Nanobody design against a bacterial heavy-metal-associated domain

The target is a bacterial protein containing a heavy-metal-associated domain, and the sequence used here may be just one domain of it.

Target sequence: MLVPKSMCREGDMVKKLELNIEGMSCPHCVQAVRSTLEGLPGVESVLVELSDKKATLDVDDDFDVALAVTAVEETGFSVV

Starting binder, a nanobody of 121 residues: QVQLVESGGGLVQAGGSLRLSCAASGFTFEDVGMHWYRQAPGKEREWVAAISSRRGRTHYADSVKGRFTISRDNAKNTVYLQMNSLKPEDTAVYYCNVLVEIARSRYPHYWGQGTQVTVSS

A model of the two together, with the target as the first chain:
């Protein structure tokens, strides 16, 4: 039995998750959203773009999108 | 059309056990995480437990850790909540919940009608 690179990589699939977020109006809002999302289990990276009102996350294939939506809503913003 | 139907609630004495079920339809069940929430009278709905889609990773609110177990059966499109060592403060309507993508970047919550759990001393 081989333990090949492909086996490790198949278990590490990364997916993009995009969230449209209303209510972000300043750099502090961006930092709050980014910090909250980066703390979630299964999140690899987070990009928050104020001009586009969007958060883009790289997440594992088992990531529960409800975690991200709930976290954003708890910071006071809406996921639309 | 997404549907969630909870069952298994009832009246039980403190220290007892109940098993809740949630039958799901209208979406690809094995691709999404499933959740239980509860709402006691006069209180806001609170999260109870979650289970991930593929690896079945489970998460619990501190108030139920060690007493409640969430599980899923992808062949039956059903999620369960095994509730042991029940306390009067567990009295609530229990709701099954899922987020399903309906468009790019749109993940609305879907809720069942709920099942009443009442724990008497």
């Amino acid at each position: 039995m081989l333990v090949p690179k492909s086996m490790c990589r198949e278990g590490d699939m990364v997916k993009k998750l995009e969230l449209n977020i209303e209510g972000m109006s300043c750099p502090h809002c961006v930092q709050a959203v980014r910090s909250t999302l980066e703390g979630l289990p299964g999140v690899e990276s987070v990009l928050v773009e104020l001009s586009d009102k969007k958060a883009t996350l790289d997440v594992d294939d088992d990531f529960d999108v409800a975690l991200a939506v709930t976290a954003v809503e708890e910071t006071g913003f809406s996921v639309v | 059309q997404v549907q969630l139907v909870e069952s298994g609630g009832g009246l039980v004495q403190a220290g007892g056990s109940l098993r809740l079920s949630c039958a799901a339809s209208g979406f690809t069940f094995e691709d999404v995480g499933m959740h239980w929430y509860r709402q006691a009278p006069g209180k806001e709905r609170e999260w109870v437990a979650a289970i991930s889609s593929r690896r079945g990773r489970t998460h619990y609110a501190d108030s139920v850790k060690g007493r409640f177990t969430i599980s899923r059966d992808n062949a039956k499109n059903t999620v369960y909540l095994q509730m042991n060592s029940l306390k009067p403060e567990d009295t609530a309507v229990y709701y099954c919940n899922v987020l399903v993508e309906i468009a790019r970047s749109r993940y609305p919550h879907y809720w069942g009608q709920g099942t009443q759990v009442t724990v008497s001393s």

The site on the target spans an acidic loop around Asp60 to Asp64, a helix running through Val65 to Glu73, a strand from Lys15 to Asn20, and Val79 and Val80 at the chain's end. Numbering is sequential along each chain and follows no antibody scheme.

All structures and binding effects described here come from prediction, with no laboratory measurement behind them. Each step alters the parent, the best design so far, and is compared with it. Changes are always in the binder.

What does R54K do to the starting design? The binder's Arg54, in CDR2, lies against the target's Asp61 and Asp62, hydrogen-bonds to the Asp61 backbone and sits near the like-charged Lys15. Predicted binding is essentially unchanged, so the parent stays. Lysine keeps the backbone bond to Asp62 and loses both the Asp61 bond and the close approach to Lys15, effects that may cancel.

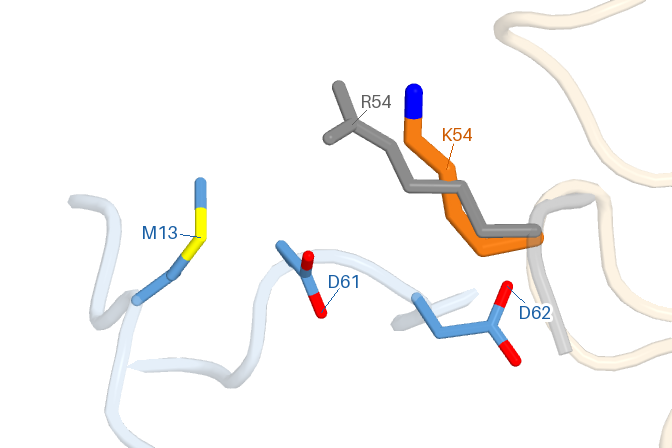
R54K near the target's Asp61 and Asp62, with the old side chain gray, the new one orange and target residues blue. In every panel, a dashed line is a polar contact in that particular model; the text follows the consensus of the predictions, so the two can differ.

How does R54Q + R57N fare? Arg54 rests on the acidic loop, where the binder's Arg57 forms salt bridges with the target's Asp60 and Asp62. The variant is expected to be a much weaker binder and is set aside. It has no reliable placement on the target. Removing positive charge opposite a run of aspartates is a plausible cause, though neither change is tested alone.

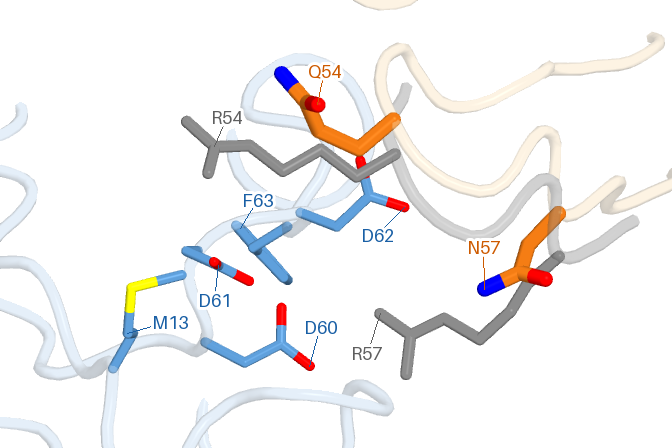
R54Q + R57N beside the target's Asp60, Asp61 and Asp62.

What about R54Q + Y107M? Arg54 meets the acidic loop, while Tyr107 in CDR3 covers the target's Leu17, Leu19 and Val65. This pair comes out far behind in the prediction, with no dependable bound arrangement. Glutamine lacks the charge and methionine lacks the broad ring for that hydrophobic patch, and either loss could be responsible.

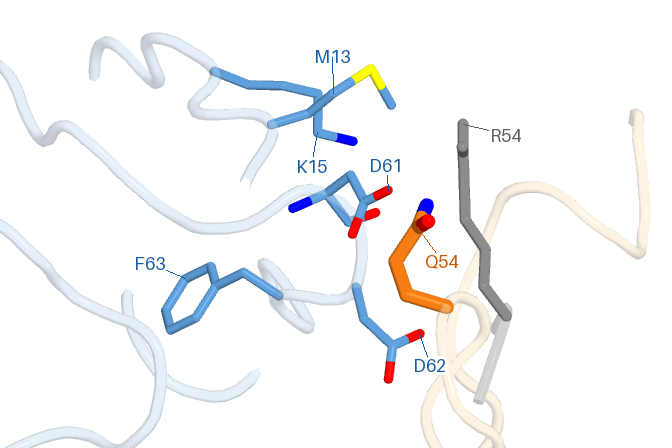
R54Q, with the variant laid onto the earlier design's pose, near the target's Lys15, Asp61 and Asp62.

What follows from S52R + R106V? The binder's Ser52 hydrogen-bonds to the target's Asp62, and Arg106 only grazes Val80. The calculation disfavors the pair and leaves its position on the target uncertain. Arginine would suit the loop's charge but may be too large for the serine's place, although the valine could also contribute.

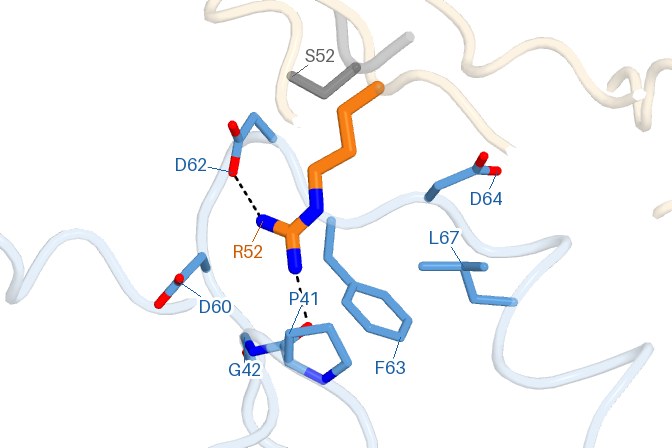
S52R among the target's Asp60, Asp62, Phe63 and Asp64.

How does S53F + R106T compare? The binder's Ser53 hydrogen-bonds to the target's Asp62 through both side chain and backbone, and Arg106 has only its faint contact with Val80. Predicted binding is stronger, and this becomes the parent. Phe53 keeps the backbone bond and rests against Asp62, while Thr106 still only brushes Val80. The ring may cover enough surface to repay the lost hydroxyl bond, but the credit cannot be divided between the changes.

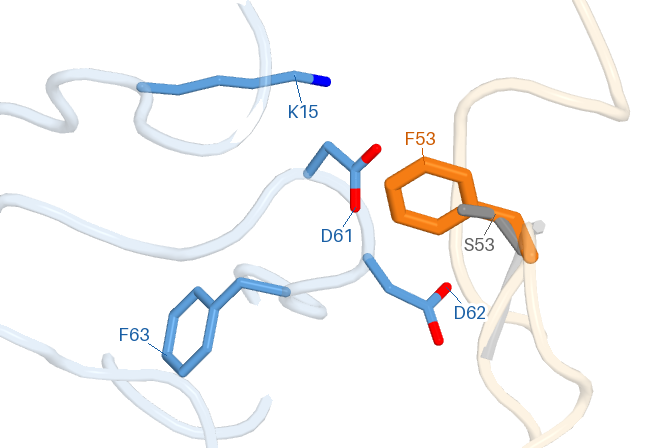
S53F beside the target's Lys15, Asp61, Asp62 and Phe63.

What happens with G33H? The binder's Gly33, in CDR1, makes only marginal contact with the target's Asp64. The change is expected to hurt greatly and is not kept. No trustworthy complex emerges, so contacts cannot explain the result. Perhaps the ring lacks room among its neighbors in this parent.

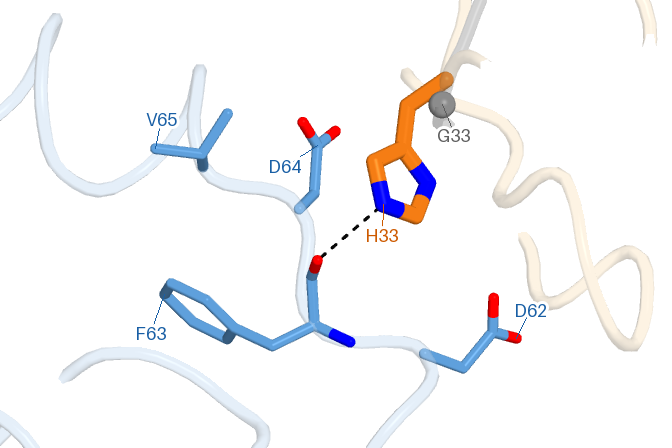
G33H next to the target's Asp62, Phe63 and Asp64.

What is the effect of G56E + S105A? The binder's Gly56 skims the target's Asp62, and Ser105 sits against Glu18, hydrogen-bonding to its backbone. The variant comes out level in the prediction, leaving the parent in place. Glu56 stays peripheral, Ala105 touches Glu18 without the bond, and Arg54 is no longer close to Lys15. The serine hydroxyl appears dispensable, unless the two changes offset each other.

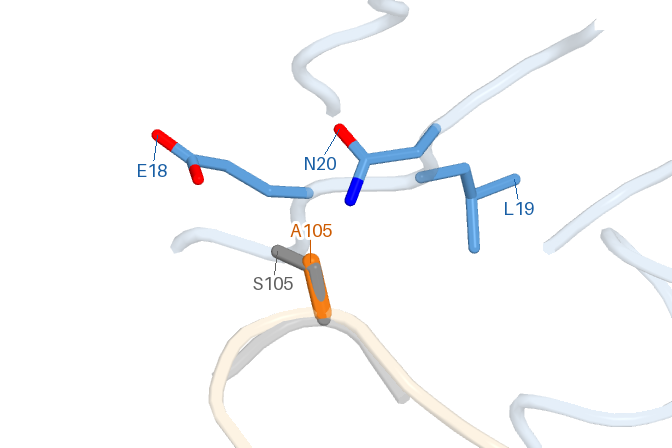
S105A against the target's Glu18, Leu19 and Asn20.

And S105G? Here the binder's Ser105, with its contact and hydrogen bond to the target's Glu18, changes alone. This is expected to help, and it joins Phe53 and Thr106 in the parent. Gly105 makes a backbone-to-backbone hydrogen bond with the target's Asn20. Its neighbors engage too: Arg104 settles against Glu18 and bonds to Asn20 through its backbone, and Thr106 also bonds to Asn20. Having no side chain probably lets CDR3 bend and lie closer along the strand.

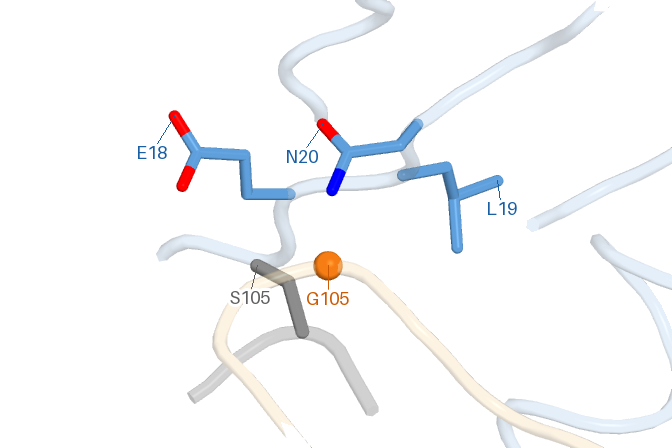
S105G alongside the target's Glu18, Leu19 and Asn20.

Where does F53D + R57I land? The binder's Phe53 leans on the target's Asp62, and Arg57 pairs with Asp60 and Asp62. Predicted binding is much weaker, and the changes are dropped. The model cannot place the variant with confidence. Adding an acid and removing a base should both reduce attraction to the acidic loop.

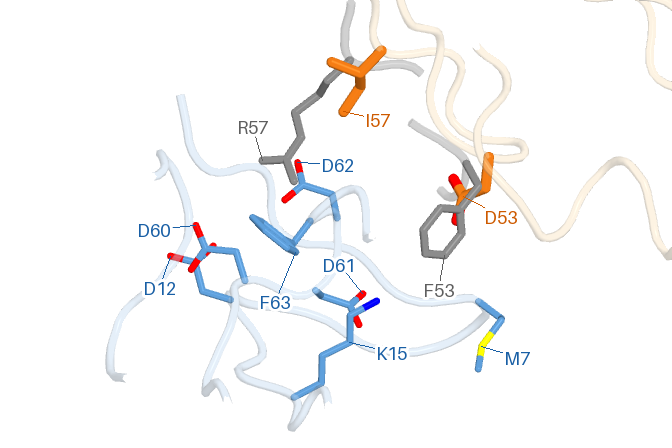
F53D + R57I near the target's Asp60, Asp61 and Asp62.

What comes of H35N + F53Y? The binder's His35 hydrogen-bonds to the target's Asp64 and touches Ala66, while Phe53 lies on Asp62. The calculation strongly disfavors the pair. Asn35 hardly reaches either former partner, whereas Tyr53 adds hydrogen bonds to Lys15 and the Asp61 backbone. The binder's Tyr37 and Trp47 now meet the target's Thr70, and His59 meets Pro41, suggesting a shifted fit. Losing the histidine's hold may outweigh these gains, though the tyrosine could itself drive the shift.

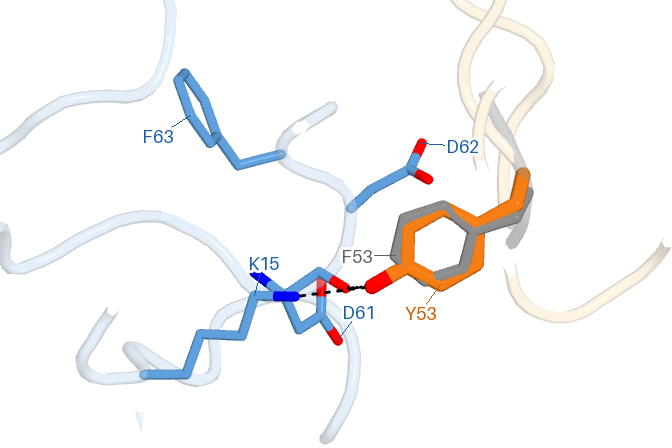
F53Y near the target's Lys15, Asp61 and Asp62.

How does R54K behave in the current parent? The binder's Arg54 now has a salt bridge with the target's Asp61 as well as the hydrogen bond to its backbone. The calculation shows no real preference, and arginine stays. Lysine loses those links but still lies on Asp61 and Asp62 and keeps the backbone bond to Asp62. A long, positive side chain seems to matter more than its exact bonds.

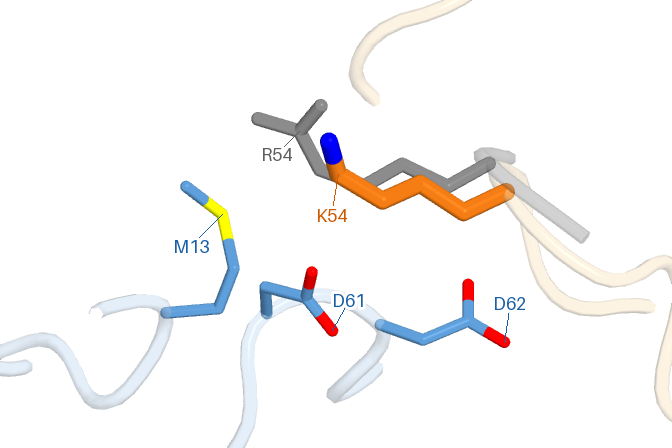
R54K beside the target's Met13, Asp61 and Asp62.

What does G105H bring? The binder's Gly105 pairs its backbone with that of the target's Asn20. The variant is expected to be a far weaker binder and is discarded. His105 rests on Glu18, but the bonds to Asn20 from positions 104 to 106 disappear, as does the snug contact of Arg104 with Glu18. A new bond from the binder's Tyr37 to Thr70 does not compensate. The ring probably holds CDR3 away from the strand.

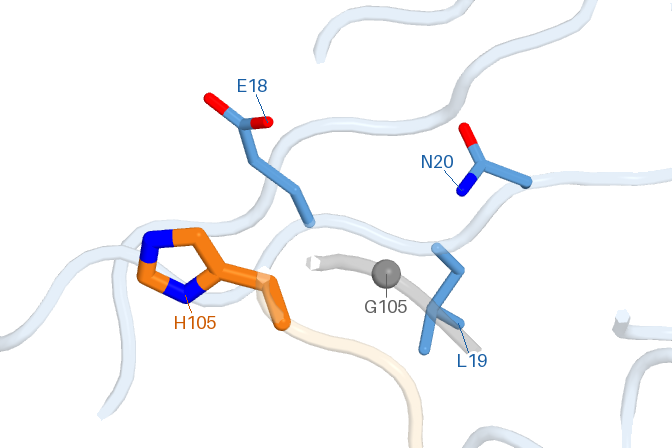
G105H by the target's Glu18, Leu19 and Asn20.

How is S52D + R57K judged? The binder's Ser52 hydrogen-bonds to the target's Asp62, and Arg57 forms salt bridges with Asp60 and Asp62. The pair falls well behind in the prediction, without a credible docked position. Lysine preserves the positive charge, so repulsion between Asp52 and the target's Asp62 is the likelier explanation, though it is not isolated.

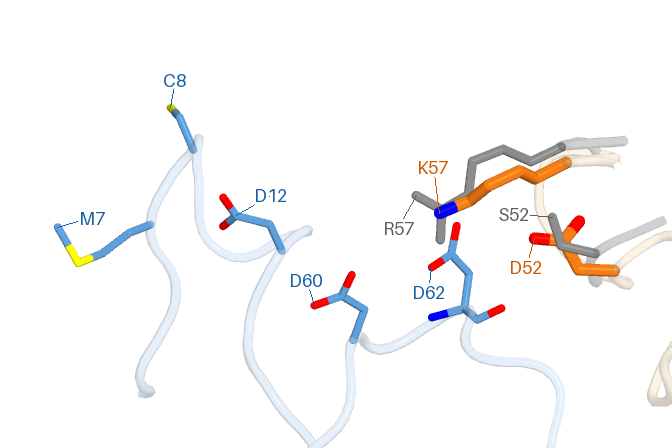
S52D + R57K near the target's Asp60 and Asp62.

What results from L99G + G105S? The binder's Leu99, in CDR3, contacts Val65, Ala66 and Val69 on the target's helix, and Gly105 bonds to Asn20. The changes are expected to hurt badly, and the complex is too uncertain to read. Serine reverses an earlier predicted gain, while glycine at 99 presumably leaves the hydrophobic helix face uncovered.

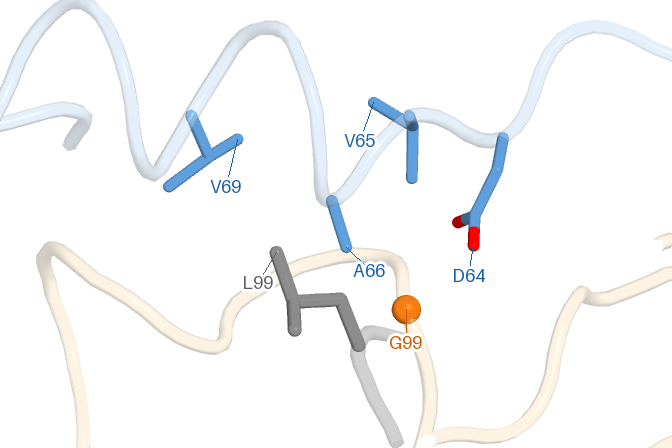
L99G, with the variant laid onto the earlier design's pose, opposite the target's Val65, Ala66 and Val69.

What about G33N + G56L? These binder glycines lightly touch the target's Asp64 and Asp62, respectively. Predicted binding is far weaker, so the parent is retained. There is no reliable fit to inspect, and the cause stays open. Either new side chain might crowd its surroundings or alter its loop's shape.

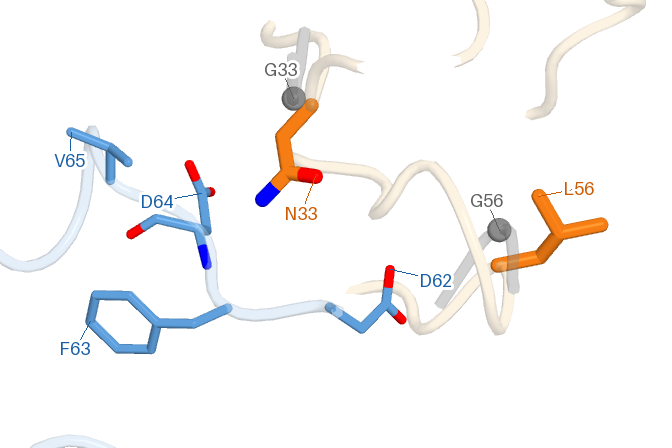
G33N + G56L near the target's Asp62, Phe63 and Asp64.

How does G33H + L99V turn out? The binder's Gly33 just reaches the target's Asp64, and Leu99 spans Val65, Ala66 and Val69. The pair comes out ahead in the prediction and becomes the parent. His33 hydrogen-bonds to the Asp62 backbone and lies along Asp62, Phe63 and Asp64. Val99 touches only Ala66, while Tyr107 extends to Val69. His35 loses some contact with Asp64, and Arg57 gives up its salt bridges.

Since G33H alone was strongly disfavored, the smaller valine may be making room for the ring. That remains an inference, because L99V is not tested alone and the earlier parent also lacked Gly105.

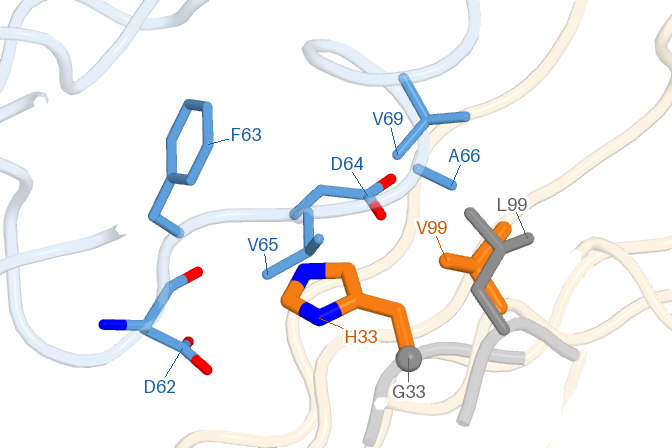
G33H + L99V facing the target's Asp62, Phe63, Asp64, Ala66 and Val69.

What does H59M + G105E do? The binder's His59 has no consistent contact with the target, while Gly105 bonds to the Asn20 backbone. The variant is heavily disfavored by the calculation and finds no convincing placement. Glutamate may disrupt the close strand pairing and repel the target's Glu18, though an effect of the methionine cannot be excluded.

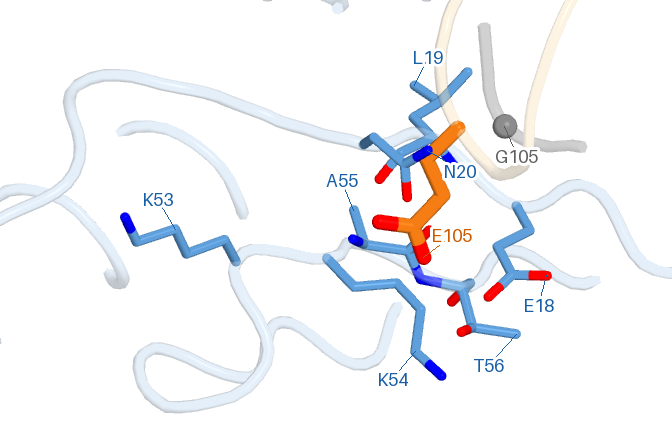
G105E, with the variant laid onto the earlier design's pose, near the target's Glu18, Leu19 and Asn20.

How does R55G + H109Y fare? The binder's Arg55 forms salt bridges with the target's Asp61 and Asp62, while His109 touches Val69 and hydrogen-bonds to Glu73. Predicted binding is much weaker, and the parent stands. Gly55 makes no lasting contact, and Tyr109 stays on Val69 but bonds to Thr70 instead of Glu73. Arg57 regains a salt bridge with Asp62, yet Ser52 and Arg54 each lose a hydrogen bond to the loop. A looser CDR2 is the likely cost, although the tyrosine may share the blame.

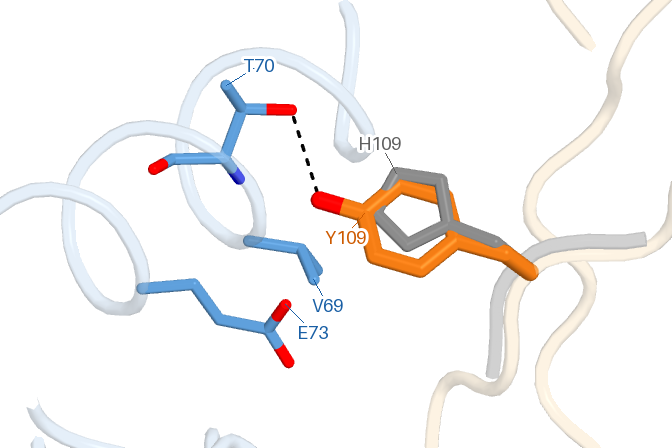
H109Y beside the target's Val69, Thr70 and Glu73.

The best design overall carries G33H + S53F + L99V + S105G + R106T. It is expected to be a much stronger binder than the start, and its interface is predicted with confidence.

Final sequence: QVQLVESGGGLVQAGGSLRLSCAASGFTFEDVHMHWYRQAPGKEREWVAAISFRRGRTHYADSVKGRFTISRDNAKNTVYLQMNSLKPEDTAVYYCNVVVEIARGTYPHYWGQGTQVTVSS

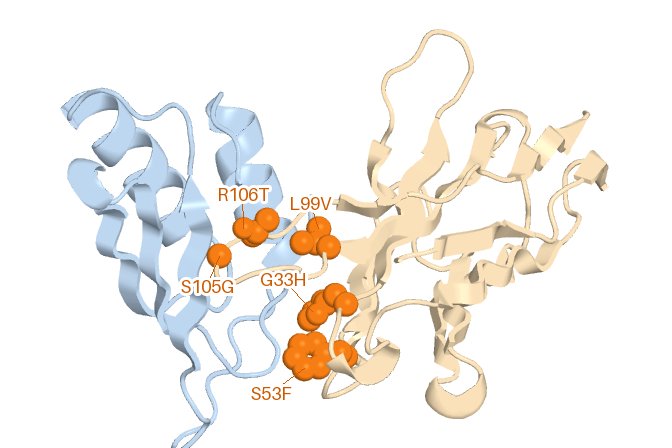
The whole final complex, with the target pale blue, the binder pale orange and side chains that differ from the start as orange spheres.

At the target's acidic loop, the predictions favor positive charge and hydrogen-bond donors. The binder's Arg54 and Arg55 engage Asp61 and Asp62, with lysine an even substitute at 54 in the two parents tested. Small Ser52 bonds to Asp62, Phe53 rests against it, and His35 bonds to Asp64. His33 adds to this hold, but is favored only in the design that also has Val99 and Gly105.

Along the target's strand, they favor glycine at 105, which lets the CDR3 backbone pair with Asn20 while Arg104 forms a salt bridge with Glu18 and Thr106 meets Val80. The hydrophobic surface is served by Val99 on Ala66 and the ring of Tyr107 across Leu17, Leu19, Val65 and Val69, with His109 reaching Glu73.

The calculations disfavor bulk at 105 most directly. On the less certain evidence of paired changes, they also argue against acids at 52 or 53, removing positive charge from CDR2, replacing His35 or Tyr107, and stripping the side chain from position 99.